Shaping a minibinder against a Parabacteroides outer membrane protein

A tryptophan sits in a loop of the target, next to a stretch of beta strands rich in hydrophobic side chains. That loop, those strands and a leucine-rich helix near the start of the chain form the site considered here. The target is an outer membrane protein beta-barrel domain-containing protein from Parabacteroides, and the design is a three-helix minibinder of 73 residues.

Target sequence: MKKLFVLLILLLSFGRSQAADIEARTGILGGDGWGLQTGAYINFPQSRLFSIQTGLLLHTAGNSFSYGDDWNIDFFVPVYASFHIPLSDKVNLRLNAGAYTGSGESWNLGATAAVGIEVKRFYVGVNYFQNCVNDRDLKLGLSVGYKFTLF

Starting binder: DPEEEEDEDRIIELTIRYYAGEDPEEIIRELLYIYVRYMKEGKSYFFQFVLFIILLTLAMRYLAIKFGLLPPN

A model of the two together, with the target as the first chain:
């Protein structure tokens, strides 16, 4: 475990990470009903246009707004190929595509994508999760975020 | 736990071979087999998630190099 975690840190640093960014995001997530999503991501720059983004996203596992007490909380571990397309000096288009795993279903694997706009440190975007193993469940979300710079 | 340590060493070896320029498709496939085994057994969730991130990172790097988005280093 310790060796593998060290490998992960080294691997994500192999790019040319001059500064890794942490990003907090929160929003709503729809599928079989309405729910919430909130999470933290780390962006590891690989080139000028390309980053690897990974993190932990907590989400409600069902319709949290309709039935009150049925707040089941699960999580996703997404890994994105993340592209930064500058639209102006302070505004970027973010395009993310990748895969996710997480808690919940016994076959917890799927595809994920996100599209959003970054204005300086702020993010607004939509995201998408498609379970590729069980019942082909689909979730669509809207989120806002804030970016913190790390050294 | 002991099997996990053995798999840790295997994953590290595969990653080293990957950066040494050995067959990246075979290495990614081997990592996928390890991941699927842990996913099916439903154990060691932290190990599964770390391995998932390693696997996807190497796969995405391979594709990025193949399509000219990254130099091969």

All structures and outcomes here come from computation, and none has been measured in the lab. In the starting model, the binder's first helix lies against the target's helix, its second reaches the loop around target W107, and its third runs across both the target's helix and its strands. Each variant is built on the best design so far, the incumbent, and compared with it. Substitutions are always in the binder.

The first variant combines I to N at position 11 with F to V at position 52. Binder I11, in the first helix, rests on target L4, while F52, in the third, covers target V79, A99, Y100, T101 and L109. Predicted affinity falls sharply, and the model finds no reliable placement for the binder. Both substitutions remove hydrophobic surface, so either could be responsible.

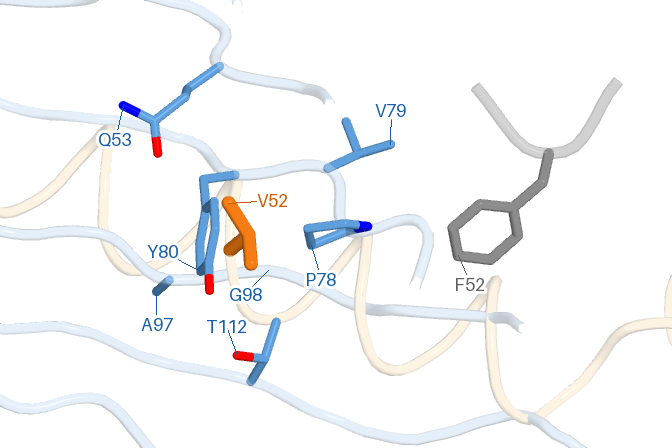
F to V at position 52, laid onto the earlier design's pose, with the old side chain gray, the new one orange and target residues including V79, Y80 and G98 blue. Here and below, any dashes link polar atoms that lie close in one sampled model; a bond that most other predictions lack is treated as absent in the text.

Next comes E to L at position 4, where the first helix only grazes target M1. The substitution is predicted to be harmless but brings no advantage, so the starting design stays. Leucine also just brushes M1, probably too lightly for its hydrophobicity to count.

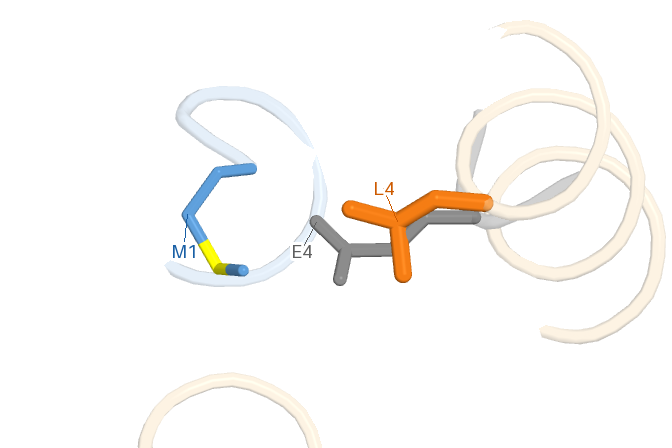
E to L at position 4, beside target M1.

Another variant alters every helix, with Y to W at position 19, Y to N at position 35 and L to E at position 58. Binder Y19 and L58 both touch target L11, and Y35 hydrogen bonds to target T101. The result is a large predicted loss, with no dependable complex to inspect. A charge beside L11 is a plausible cause, though its effect cannot be separated from the others.

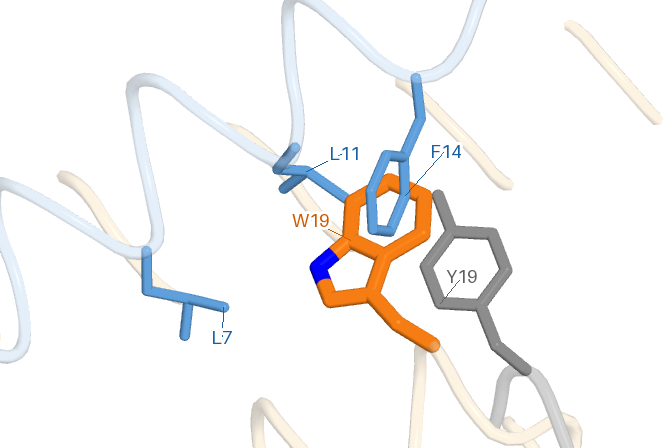
Y to W at position 19, laid onto the earlier design's pose near target L7, L11 and F14.

E to D at position 4 shortens the glutamate that skims target M1. Predicted affinity hardly moves, and the substitution is not kept. Aspartate has no consistent contact with the target. Elsewhere, binder Y45 picks up target S103 and G104 and binder F47 leaves target L4, with no evident net effect.

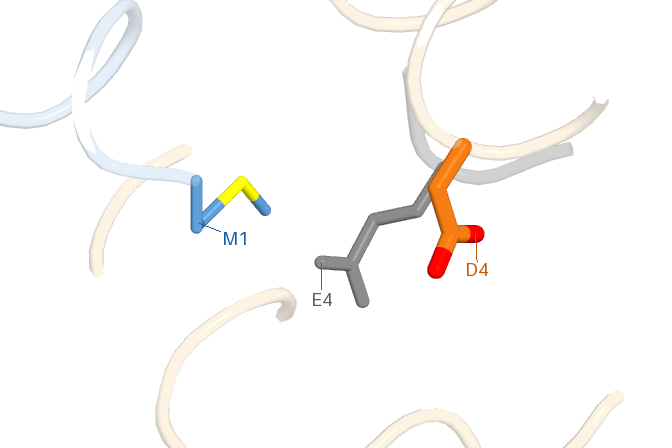
E to D at position 4, with target M1.

F to L at position 46 is paired with L to I at position 69. Binder F46, in the third helix, lies against target M1, and L69, in the loop after that helix, meets target F83. The pair ranks higher and becomes the incumbent. L46 keeps the M1 contact, while I69 touches target F50 as well as F83. Binder E8 also gains a hydrogen bond to the backbone of target K3. Isoleucine's branching may suit the space between the aromatic rings, but neither substitution can take the credit alone.

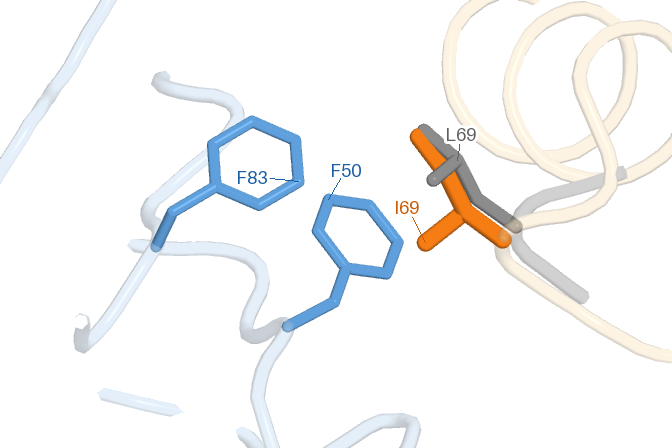
L to I at position 69, with target F50 and F83.

On that background come Y to A at position 35 and F to V at position 47. The tyrosine hydrogen bonds to target T101, and the phenylalanine, in the third helix, covers target M1 and L4. This variant ranks far lower, and its position on the target becomes uncertain. Trimming both rings probably leaves gaps, although it is unclear which matters more.

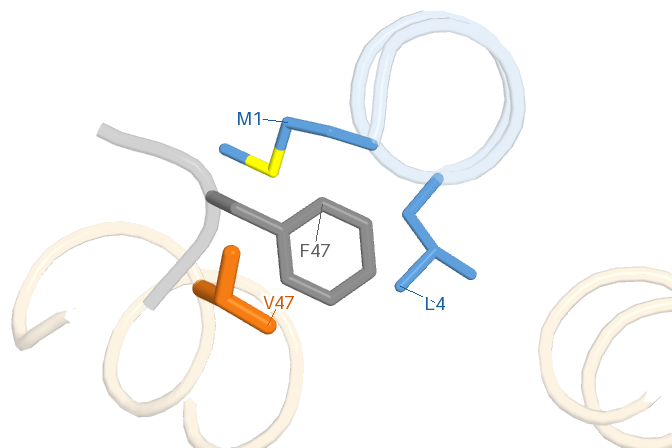
F to V at position 47, near target M1 and L4.

D to W at position 9 replaces a first-helix aspartate that forms a salt bridge with target K3. The ranking is essentially unchanged, and the incumbent stands. Tryptophan leans against K3 while binder E8 takes over the salt bridge, which may explain why the charge at position 9 can be spared.

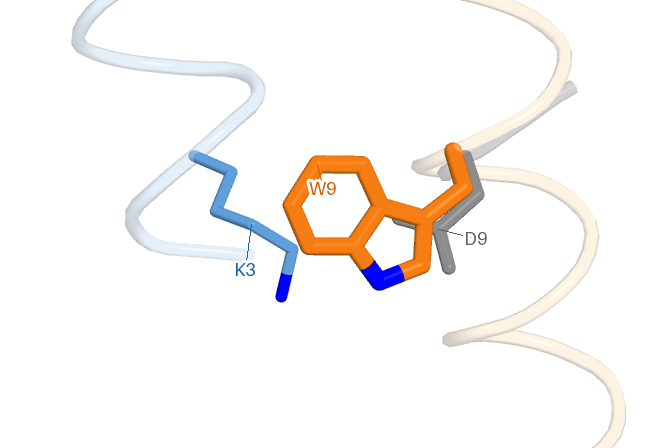
D to W at position 9, beside target K3.

F to L at position 52 exchanges the ring lying over target V79, A99, Y100, T101 and L109 for a branched side chain. This is predicted to be very harmful, and the binder no longer docks convincingly. Since leucine is also hydrophobic, the site seems to need something more specific, perhaps a flat ring.

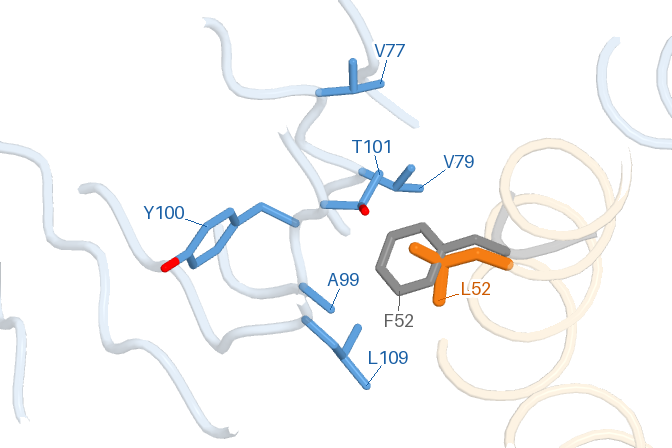
F to L at position 52, among target V77, V79, A99, Y100, T101 and L109.

In the second helix, V to I at position 36 comes with K to T at position 40. Binder V36 scarcely reaches target W107, whereas K40 lies against it. There is no clear predicted gain or loss, and neither substitution is carried forward. I36 now rests on the tryptophan and T40 only grazes it, so one contact may compensate for the other.

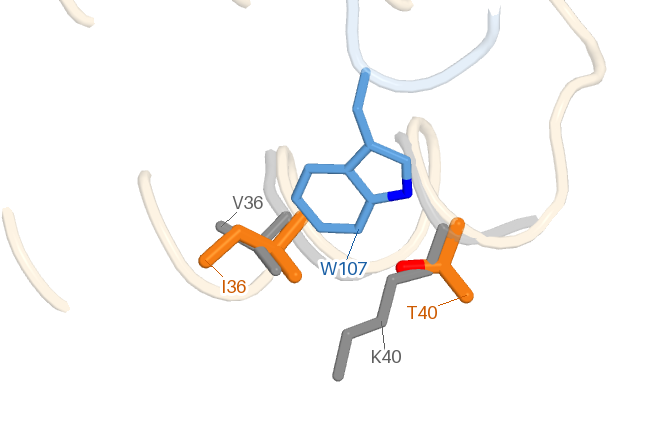
V to I at position 36 and K to T at position 40, around target W107.

F to V at position 52 now appears alone, replacing the ring that spans target V79, A99 and their neighbours. Predicted affinity drops steeply, and no trustworthy arrangement emerges. This substitution is therefore damaging even with binder I11 intact. As with leucine, the likely problem is that a branched side chain cannot reproduce the ring's fit against the strands.

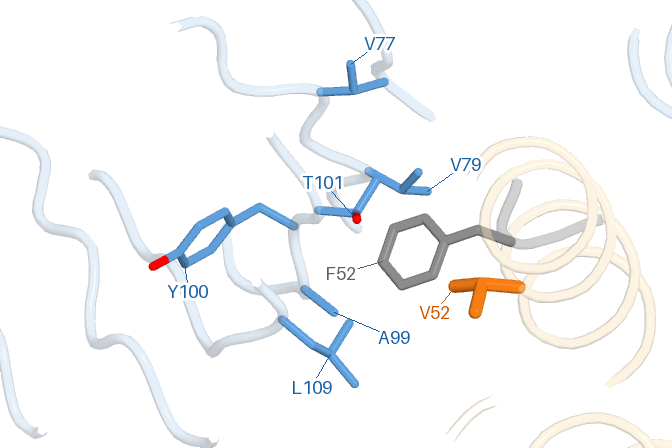
F to V at position 52, facing target V77, V79, A99, Y100, T101 and L109.

The next variant joins T to M at position 15 with L to N at position 70. Binder T15, in the first helix, touches target L7, and L70, in the terminal loop, contacts target Q46 and F50. It ranks lower. Methionine still meets L7, but asparagine gives up F50 and only skims target Q46 and S47. Binder Y19 also loses target L11. The lost hydrophobic packing may outweigh the hydrogen bonds that appear elsewhere.

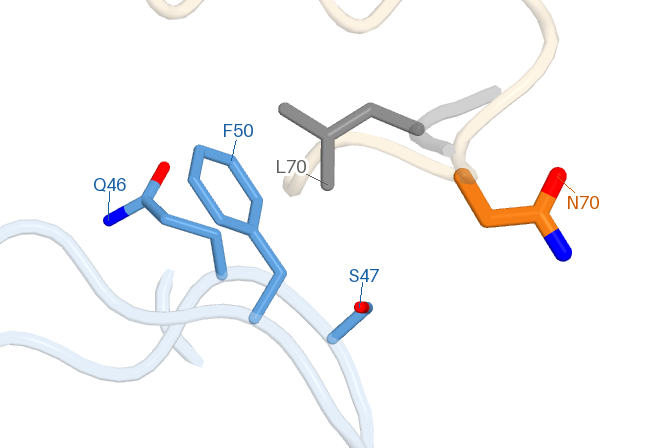
L to N at position 70, near target Q46, S47 and F50.

Y to F at position 19 removes the hydroxyl from a first-helix ring that rests on target L11. Predicted affinity rises, making this the incumbent. F19 touches target F14 as well as L11, and binder R61 gains a hydrogen bond to target Q46. The less polar ring may settle more easily into this greasy patch, though the distant bond could also contribute.

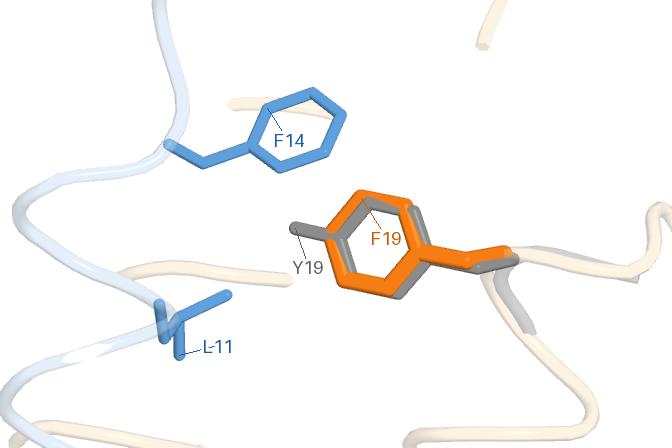
Y to F at position 19, with target L11 and F14.

V to I at position 50 and I to V at position 69 follow together. Binder V50, in the third helix, nestles among target M1, L4, F5 and L8, while I69 spans target F50 and F83. The outcome is a predicted loss. I50 retains only L4 and L8, V69 loses F83, and the bond from binder R61 to target Q46 disappears. Isoleucine may be too bulky at one site, or valine too short at the other.

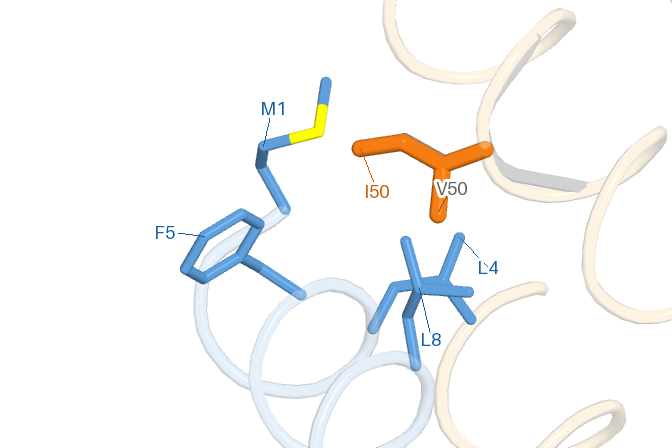
V to I at position 50, among target M1, L4, F5 and L8.

I to Y at position 69 changes only the loop residue touching target F50 and F83. Predicted affinity falls. Tyrosine keeps F83 and makes a hydrogen bond from its backbone to target S47, but loses F50. This supports the idea that reaching both rings matters, which leucine and valine also fail to do here.

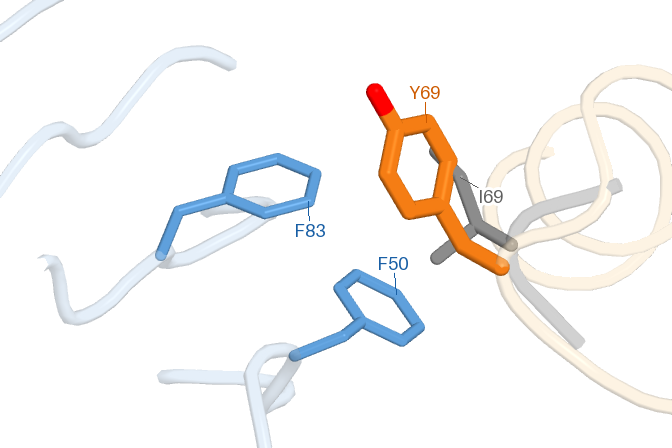
I to Y at position 69, with target F50 and F83.

F to V at position 47 returns alongside F to D at position 52. The former ring contacts target M1 and L4, and the latter the strand surface around target A99. The combination ranks far lower and yields no credible bound structure. Burying a negative charge against that surface is probably costly, although the substitution at position 47 may share the blame.

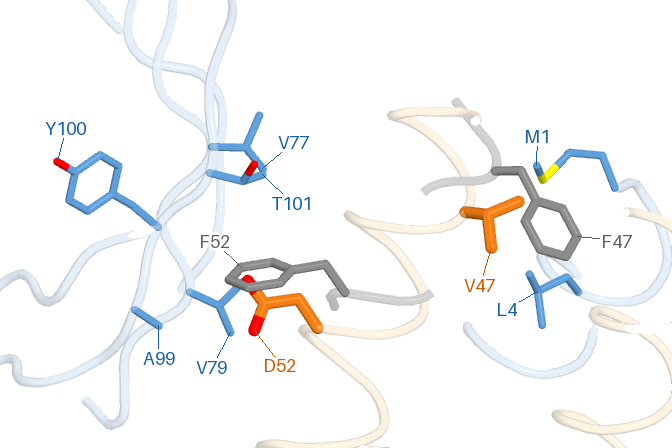
F to V at position 47 and F to D at position 52, with target residues including M1, L4, V79 and A99.

Y to P at position 45 replaces a residue in glancing contact with target G104. It is predicted to be neutral, and the incumbent is retained. Proline makes no lasting contact with the target. It often disrupts helices, but is probably tolerated here because it sits near the start of the third.

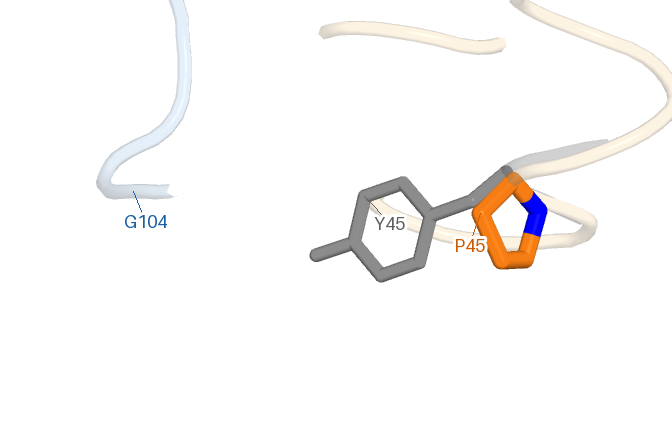
Y to P at position 45, near target G104.

Further along that helix, I to Y at position 53 is combined with M to Q at position 60. Binder I53 bridges target L8, V77 and V79, and M60 lies across target V79, Y80 and A81. A large predicted loss follows, with no well-defined complex. Tyrosine may crowd the space between the target's helix and strands, or glutamine may be too polar for its patch.

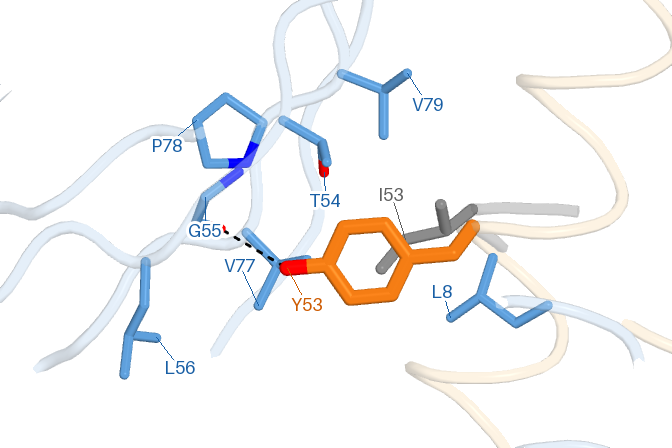
I to Y at position 53, with target residues including L8, T54, V77 and V79.

Another variant brings together F to Y at position 19, Y to P at position 45 and F to H at position 52. Binder F19 touches target L11 and F14, Y45 grazes target G104, and F52 covers target V79, A99, Y100, T101 and L109. The combination is predicted to be helpful and becomes the incumbent. Y19 keeps both partners, so reaching F14 does not require phenylalanine, and P45 has no stable contact. H52 lies against target V77, A99, Y100 and T101 and hydrogen bonds to the backbone of V77 and A99.

Nearby, binder Q48 replaces Y35 as the hydrogen bond partner of target T101, and binder M39 forms a backbone-to-backbone bond with target W107. Histidine is a plausible source of the gain, since it keeps a flat ring while adding polar atoms, and earlier variants favor neither of the other substitutions. It is never tested alone, however, so this remains an inference.

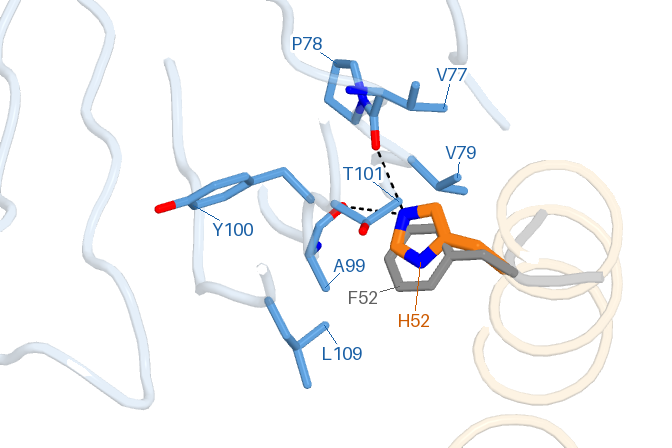
F to H at position 52, with target residues including V77, A99, Y100 and T101.

That variant is the best overall, ranking far higher than the start, with a confidently predicted interface. It carries P45, L46, H52 and I69, and position 19 is back to its original tyrosine.

Final binder: DPEEEEDEDRIIELTIRYYAGEDPEEIIRELLYIYVRYMKEGKSPLFQFVLHIILLTLAMRYLAIKFGILPPN

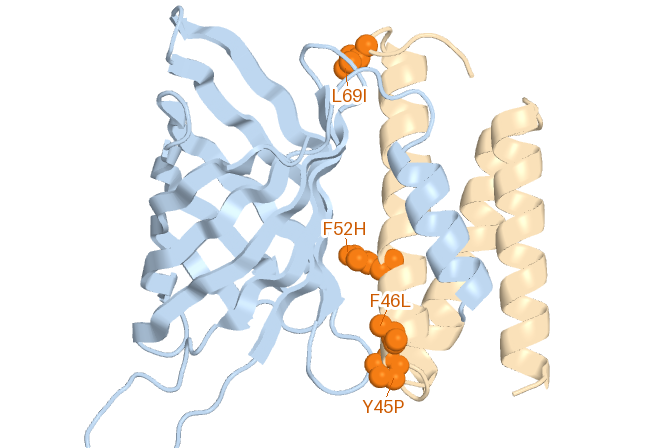
The whole final complex, with the target pale blue, the binder pale orange and the side chains that differ from the start as orange spheres.

The predictions favor a binder whose third helix lays a mostly hydrophobic face across the target's helix and strands, using F49, V50, I53, L56 and M60. The clearest preference is for a flat ring at position 52, either phenylalanine or, as in the best design, a histidine that bonds to the target's backbone. Isoleucine is preferred at position 69, where it reaches target F50 and F83, with leucine beside it at position 70. At position 19, an aromatic ring meets target L11 and F14, and phenylalanine ranks above tyrosine in the direct comparison.

Binder positions 4, 9 and 45 tolerate the substitutions tried, as do 36 and 40 when changed together. The predictions argue against leucine or valine at position 52 and tyrosine at position 69. On the weaker evidence of combined substitutions, they also discourage acidic residues at positions 52 and 58, small side chains at 35 and 47, extra bulk at 50 and 53, and polar replacements at 11, 60 and 70.